Changing a nanobody against a Sphingomonas DAGKc domain-containing protein

The target, a DAGKc domain-containing protein from Sphingomonas sp.: MSKVQRVALLSNPQSAGSIAELPRIRAFCAEHPHVFHYEVEEAGQVGAAMRSIARIRPALLAINGGKTTVEAALTELARLSPVLPPVAVIADGKVDALRRLLERAA

The starting nanobody, with both chains numbered sequentially: EVQLAESGGGLVEPGGSLRLSCAASGRIPGINIVGWGRQAPGKQRELVATIINEDFTFYVDSVKGRFTISRDNAKNTVYLQMNSLKPEDTAVYYCNANYRNSRGRWEVSWGQGTQVTVSS

Here is the predicted structure of the unmutated complex.
Amino acid sequence: MSKVQRVALLSNPQSAGSIAELPRIRAFCAEHPHVFHYEVEEAGQVGAAMRSIARIRPALLAINGGKTTVEAALTELARLSPVLPPVAVIADGKVDALRRLLERAA
Amino acid sequence: EVQLAESGGGLVEPGGSLRLSCAASGRIPGINIVGWGRQAPGKQRELVATIINEDFTFYVDSVKGRFTISRDNAKNTVYLQMNSLKPEDTAVYYCNANYRNSRGRWEVSWGQGTQVTVSS
């Protein structure tokens, strides 16, 4: 049987809508123990979060954030490793987008 | 399961341009990330450029403003336009794809590489 792959989720929501959705994201992560949720409040914190994420060697990095957050995350990952993990961006920080990303795996 | 083939490498003078192509064979269901890396002699492979969700491009600082990644989904092909080439760009260039395989696991596939040499 397949092992359950670890997923890292980086959240840096900046819009009112994505901030309002964050409690649902947290609840989802609490019920899915293979999802490791890292929250930051500003772009300057992304580097430290990514160093922590790299240590768990996730099979997928999901990003709840805008283009600036994505760029900061990929910049740090590129410094840490010559090979990026698969990366996905969660549309508008919606929990349904996160669920769809993970649930097509059998 | 995904096969990737790079082409378009060659010898070029500093300041010149090349366009690399990466053709994917086989079905790539749900693939959302395609990119380019490079490896110079005696160095580790490094990321060069990537395209995420067809809407977002990322470049390492050493190539920003000079290289452009693009994608043609109808041809299942990714391109790297390289302008203002420098000797430091000399490397084997590899394309890669991140995809979800038939068992639902995320995988990374790399091509065999194409040589780019920038010298006088």
């Amino acid at each position: 049987m397949s092992k359950v792959q670890r997923v890292a989720l980086l959240s840096n929501p900046q819009s009112a809508g994505s901030i309002a959705e964050l409690p649902r994201i947290r609840a989802f992560c609490a019920e899915h123990p293979h999802v490791f949720h890292y929250e930051v409040e500003e772009a300057g914190q992304v580097g430290a979060a990514m160093r922590s994420i790299a240590r768990i060697r996730p099979a997928l990095l999901a990003i709840n954030g805008g283009k600036t957050t994505v760029e900061a995350a990929l910049t740090e990952l590129a410094r840490l490793s010559p090979v990026l993990p698969p990366v996905a961006v969660i549309a508008d920080g919606k929990v349904d987008a996160l669920r769809r990303l993970l649930e097509r795996a059998a | 399961e995904v096969q990737l083939a790079e082409s378009g490498g060659g010898l070029v003078e500093p300041g010149g341009s090349l366009r690399l192509s990466c053709a994917a064979s086989g079905r790539i269901p749900g693939i959302n990330i395609v990119g380019w890396g490079r490896q110079a002699p005696g160095k580790q492979r490094e990321l060069v450029a990537t395209i995420i969700n067809e809407d977002f491009t990322f470049y390492v600082d050493s190539v920003k403003g000079r290289f452009t990644i693009s994608r043609d989904n109808a041809k299942n092909t990714v391109y790297l336009q390289m302008n203002s080439l420098k000797p430091e760009d000399t490397a084997v260039y590899y394309c890669n794809a991140n995809y979800r395989n038939s068992r639902g696991r995320w995988e990374v596939s790399w091509g065999q590489g194409t040589q780019v040499t920038v010298s006088s």

Every structure here is computed, and every binding outcome is judged from those models rather than measured.

1. What does N98A do in the binder's CDR3? Prediction: the modelled interaction gets stronger. Asn98 hydrogen-bonds to the backbone of target Pro85 and rests against Pro86. Alanine gives up that bond but keeps the proline contact, while binder Arg100 gains contact with target Arg104, and binder Trp106 with target Ala59. A small nonpolar side chain may let the loop settle better. N98A is kept.

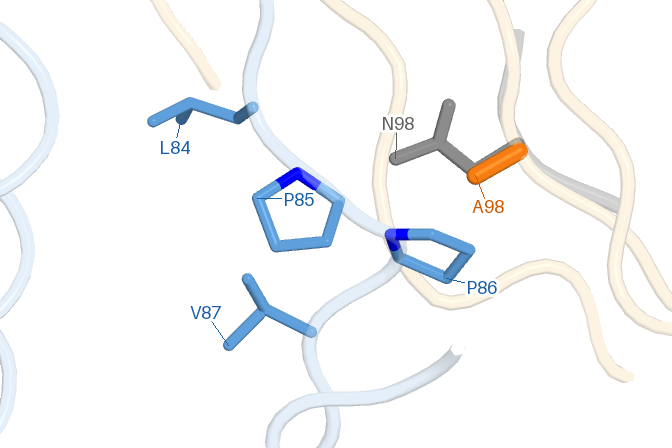
N98A near target Pro85 and Pro86, with the old side chain gray, the new one orange and target residues blue. Throughout, dashed lines are the polar contacts of just the one model drawn; only those that persist from model to model count as bonds in the text.

2. How does F58I in CDR2 compare with the best design so far? Prediction: it greatly impairs binding. Binder Phe58 lies against Leu74 and Thr75 on a target helix, and with isoleucine no reliable complex emerges. A branched side chain probably cannot reproduce the fit of the flat ring.

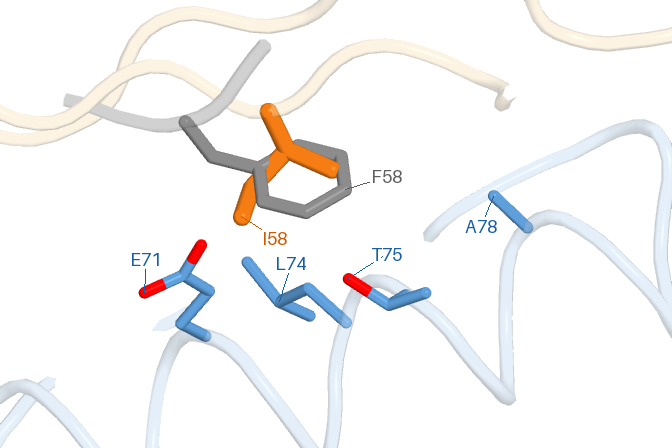
F58I beside target Glu71, Leu74, Thr75 and Ala78.

3. What follows from I33L in CDR1? Prediction: modelled affinity is essentially unchanged. Binder Ile33 touches target Pro86 and Val87, whereas leucine touches only Val87. Elsewhere, binder Lys64 forms a salt bridge with target Glu71. These similarly sized hydrophobic residues seem to serve about equally well, and Ile33 stays.

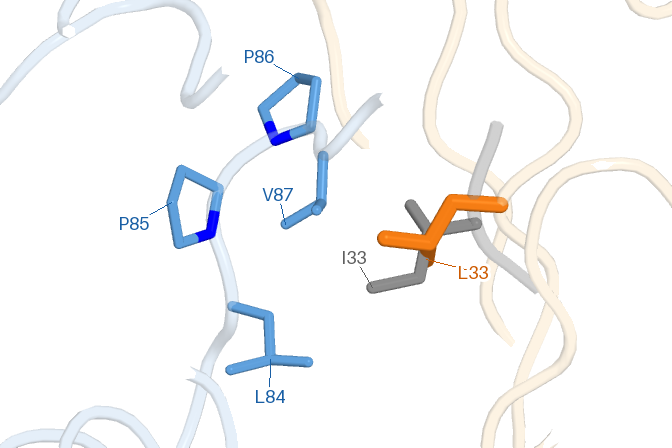
I33L beside target Pro86 and Val87.

4. What about F58R in CDR2? Prediction: computed affinity decreases sharply. The ring that covers target Leu74 and Thr75 gives way to a flexible, charged side chain, and the model finds no convincing placement for the binder. Charge is probably a poor match for this largely nonpolar patch, even with target Glu71 nearby.

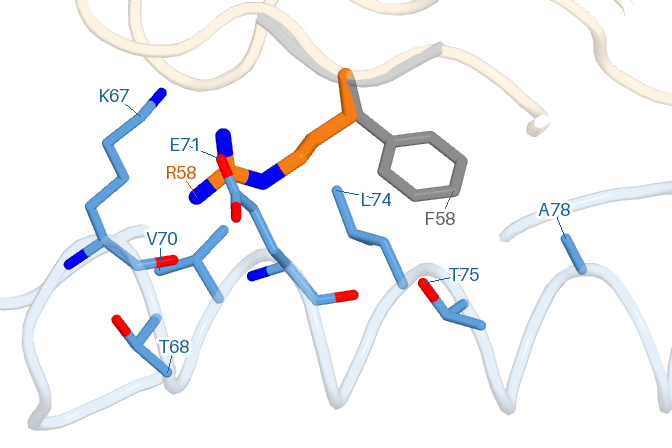
F58R overlaid on the earlier design's pose, near target Glu71, Leu74 and Thr75.

5. How do F56Y and F58M in CDR2 fare with R105Q in CDR3? Prediction: the modelled interaction gets much weaker. Beforehand, binder Phe56 contacts target Lys67, Val70 and Val89, Phe58 contacts Leu74 and Thr75, and Arg105 contacts Gln5. Afterwards the binding geometry is uncertain. Losing Phe58 is a plausible cause, given steps 2 and 4, but the changes cannot be separated.

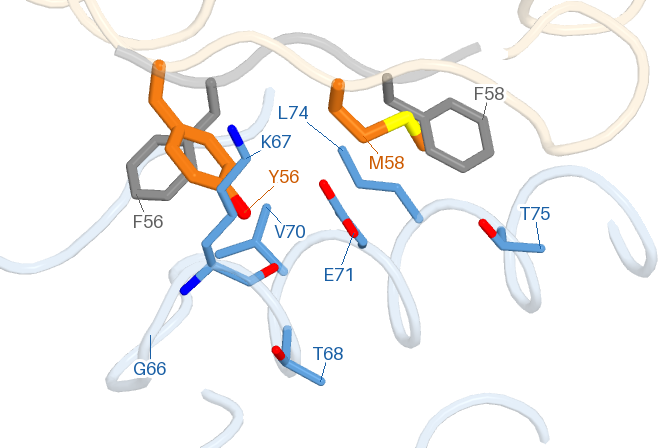
F56Y and F58M near target Lys67, Val70, Leu74 and Thr75.

6. What happens with A98L in CDR3? Prediction: expected affinity decreases. Leucine touches target Pro86 just as alanine does, but binder Arg100 loses its hydrogen bond to the backbone of target Leu101. The extra bulk may nudge the loop aside. Since alanine outperforms both asparagine and leucine, small size appears to matter here.

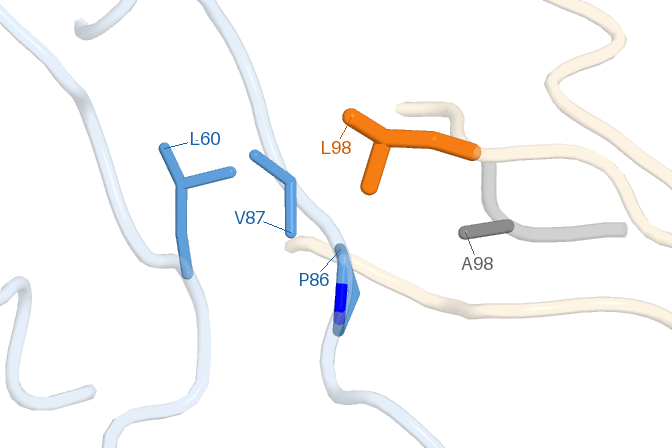
A98L among target Leu60, Pro86 and Val87.

7. What is the effect of F56P in CDR2? Prediction: binding is expected to be severely impaired. Binder Phe56 spans target Lys67, Val70 and Val89, while the proline variant has no dependable pose. Proline restricts the backbone and lacks an amide hydrogen, so it may distort CDR2 as well as removing the ring's contacts.

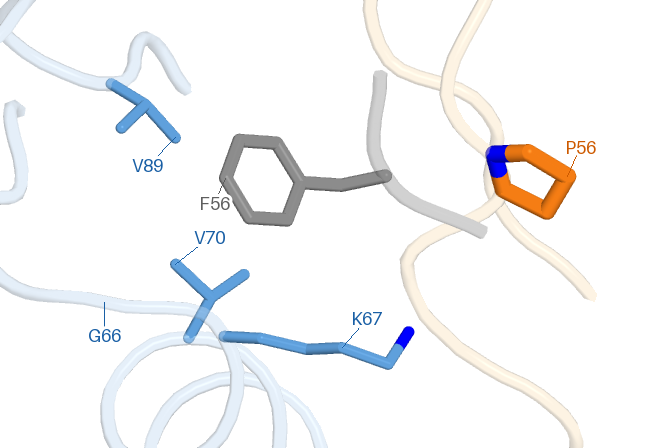
F56P overlaid on the earlier design's pose, near target Lys67, Val70 and Val89.

8. How does I52K in CDR2 turn out? Prediction: modelled affinity falls steeply. Binder Ile52 sits against Val87 on a target strand, and with lysine the complex cannot be placed with confidence. Burying a charge against this hydrophobic surface is likely to be costly.

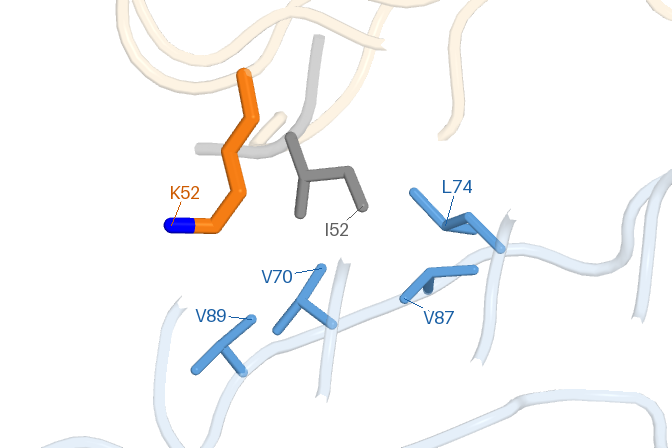
I52K among target Val70, Leu74, Val87 and Val89.

9. What comes of F56W and F58I in CDR2 together with E107W in CDR3? Prediction: the computed interaction is far weaker. The changes replace both phenylalanines facing the target helix, along with a glutamate that only grazes target Pro86. No trustworthy pose results. F58I alone has a similar effect, so this step says little about either tryptophan.

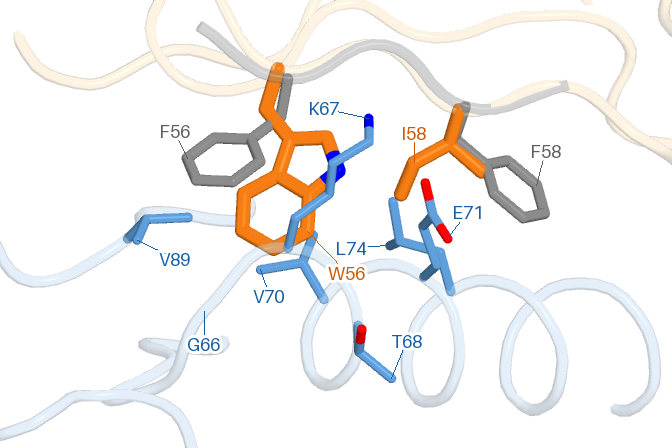
F56W and F58I overlaid on the earlier design's pose, near target Lys67, Val70 and Leu74.

10. What does F58L do in CDR2? Prediction: it is expected to impair binding greatly. Leucine preserves the hydrophobic character of the ring that meets target Leu74 and Thr75, yet the binder's position becomes uncertain. As with isoleucine, hydrophobicity seems insufficient without the right shape.

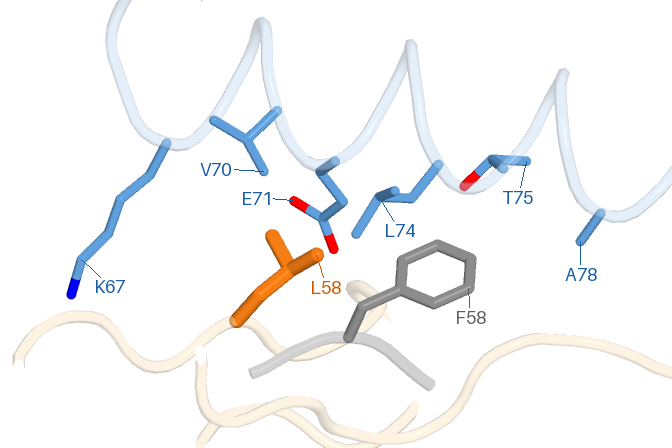
F58L beside target Glu71, Leu74, Thr75 and Ala78.

11. And F58G at the same position? Prediction: computed affinity decreases. Without a side chain, the residue only brushes target Glu71, Leu74 and Thr75. CDR3 also loosens, with Arg100 losing a hydrogen bond to the backbone of target Leu102, Arg105 its contact with target Gln5, and Trp106 its backbone bond to Gln5. The contacts do not explain why glycine costs less than isoleucine, leucine or arginine.

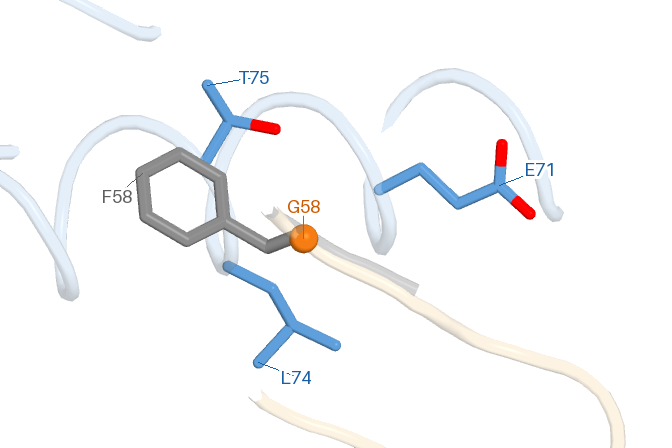
F58G near target Glu71, Leu74 and Thr75, with the old binder overlaid on the new pose.

12. How does I33M in CDR1 compare? Prediction: the change is expected to improve binding. Methionine retains isoleucine's contacts with target Pro86 and Val87 and extends to Leu84. Binder Phe58 also gains contact with target Glu71, and binder Lys64 forms a salt bridge with it. The longer, flexible side chain probably fits this hydrophobic stretch better. I33M joins N98A in the best design so far.

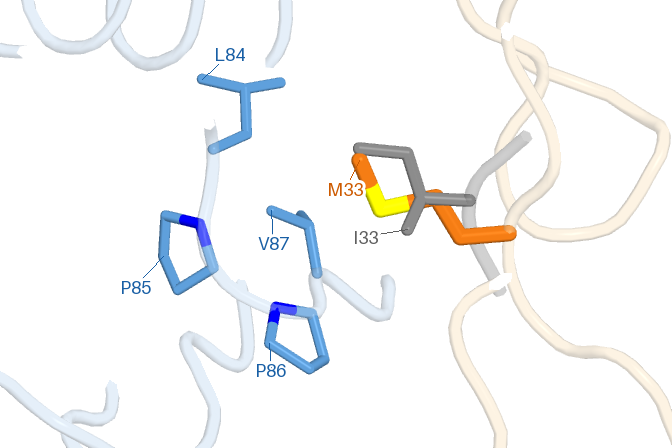
I33M beside target Leu84, Pro86 and Val87.

13. What happens with N32T, next door in CDR1? Prediction: modelled affinity increases. Binder Asn32 hardly reaches target Val87 and Ala88, whereas threonine hydrogen-bonds to the Val87 backbone and nestles against Ala88. Its hydroxyl and methyl groups appear well suited to a strand offering both polar backbone and nonpolar surface. Although binder Met33 loses contact with target Pro86, N32T is carried forward.

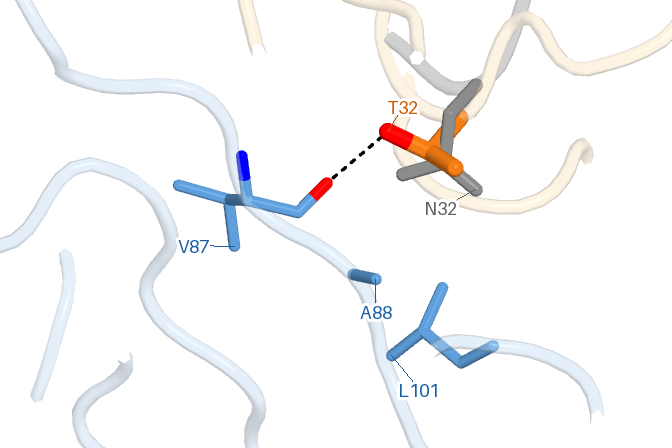
N32T near target Val87, Ala88 and Leu101.

14. What does M33L do in CDR1? Prediction: the modelled interaction gets weaker. Leucine keeps methionine's contact with target Val87 but falls short of Leu84. Binder Leu47, in the framework, also loses its backbone hydrogen bond with target Pro82, though binder Arg100 gains one to target Leu101. Together with steps 3 and 12, this suggests that methionine's reach is useful.

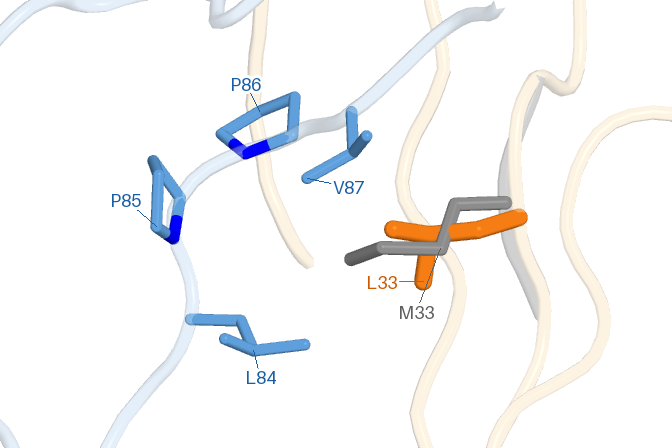
M33L beside target Leu84 and Val87.

15. How do M33W, F56H and R105S, one in each CDR, fare together? Prediction: the combination is expected to impair binding. Trp33 keeps target Leu84 and Val87 and adds a hydrogen bond to the Pro85 backbone. However, His56 retains only target Val89, losing Lys67 and Val70. Ser105 lacks arginine's hydrogen bond to the backbone of target Lys3 and scarcely meets Gln5, to which binder Trp106 loses its backbone bond. These losses may outweigh the gains, but no single change can be blamed.

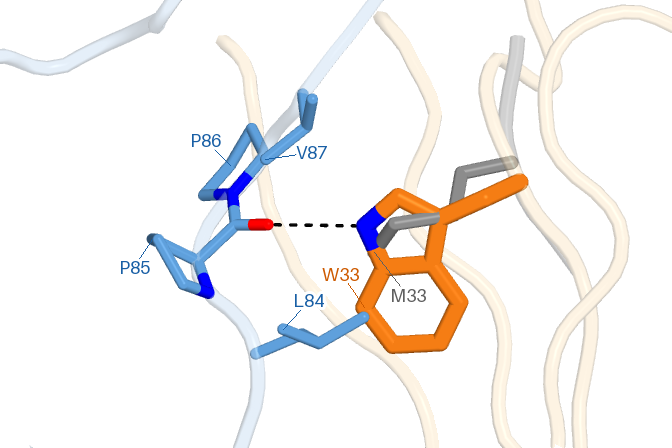
M33W beside target Leu84, Pro85, Pro86 and Val87.

16. What about R100L in CDR3? Prediction: computed affinity holds roughly steady. Binder Arg100 hydrogen-bonds to the backbone of target Leu102 and Arg104, while leucine simply leans on Arg104. Either those bonds contribute little or the new packing makes up for them. Arg100 is retained.

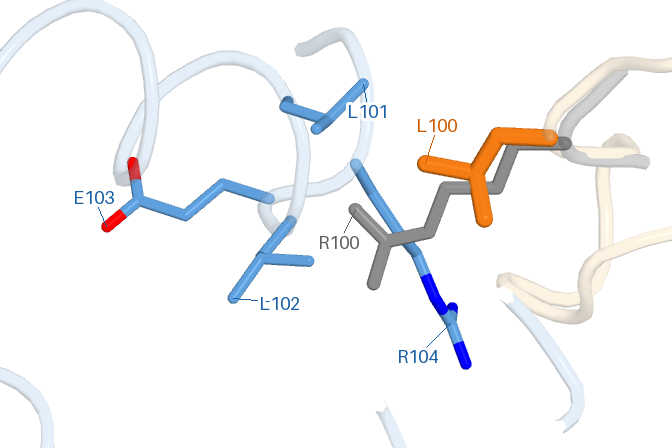
R100L near target Leu101, Leu102 and Arg104.

17. What follows from E54D and F56T in CDR2 with R105K in CDR3? Prediction: modelled affinity increases. Binder Glu54 has no consistent target contact, but Asp54 hydrogen-bonds through its backbone to target Lys67 and touches Val89. Thr56 keeps only Val70 among phenylalanine's partners, and Lys105 preserves arginine's contacts with target Lys3 and Gln5. Binder Thr50 gains target Leu84, and Phe58 gains Ala78, while the binder's contacts with target Glu71, including the salt bridge, disappear. Shorter side chains may let CDR2 sit closer, though no change can take individual credit. All three are kept.

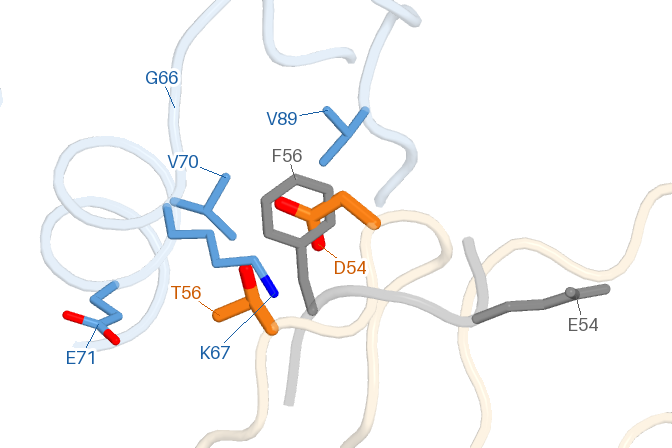
E54D and F56T near target Lys67, Val70 and Val89.

The best design overall carries N32T, I33M, E54D, F56T, N98A and R105K. It has a confidently modelled interface and is predicted to bind far more strongly than the starting nanobody.

Its sequence: EVQLAESGGGLVEPGGSLRLSCAASGRIPGITMVGWGRQAPGKQRELVATIINDDTTFYVDSVKGRFTISRDNAKNTVYLQMNSLKPEDTAVYYCNAAYRNSRGKWEVSWGQGTQVTVSS

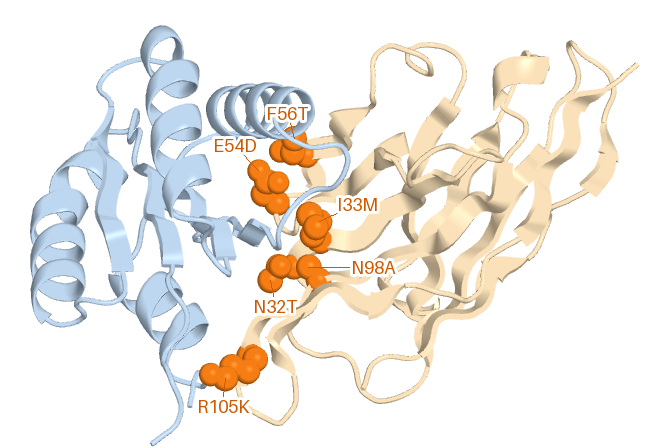
The final complex, with the target pale blue, the binder pale orange and side chains that differ from the start as orange spheres.

What does this target want from a binder? The predictions favor hydrophobic coverage of its helix around Leu74 and its stretch from Leu84 to Val89, supported by hydrogen bonds to its backbone. On the binder, they favor the ring of Phe58 against the helix, nonpolar Ile52 against Leu74 and Val87, long, flexible Met33 reaching Leu84, Thr32 bonding to the strand, and small Ala98 against Pro86. Asp54, Thr56 and Lys105 are favored as a set, so position 56 need not be aromatic. Trp106 covers target Leu60, Pro86 and Leu101, although its importance is untested.

Position 100 accepts arginine or leucine in the models, and the salt bridge to target Glu71 appears dispensable. The predictions argue against replacing Phe58, putting lysine at 52 or proline at 56, shortening Met33 to leucine, or enlarging Ala98.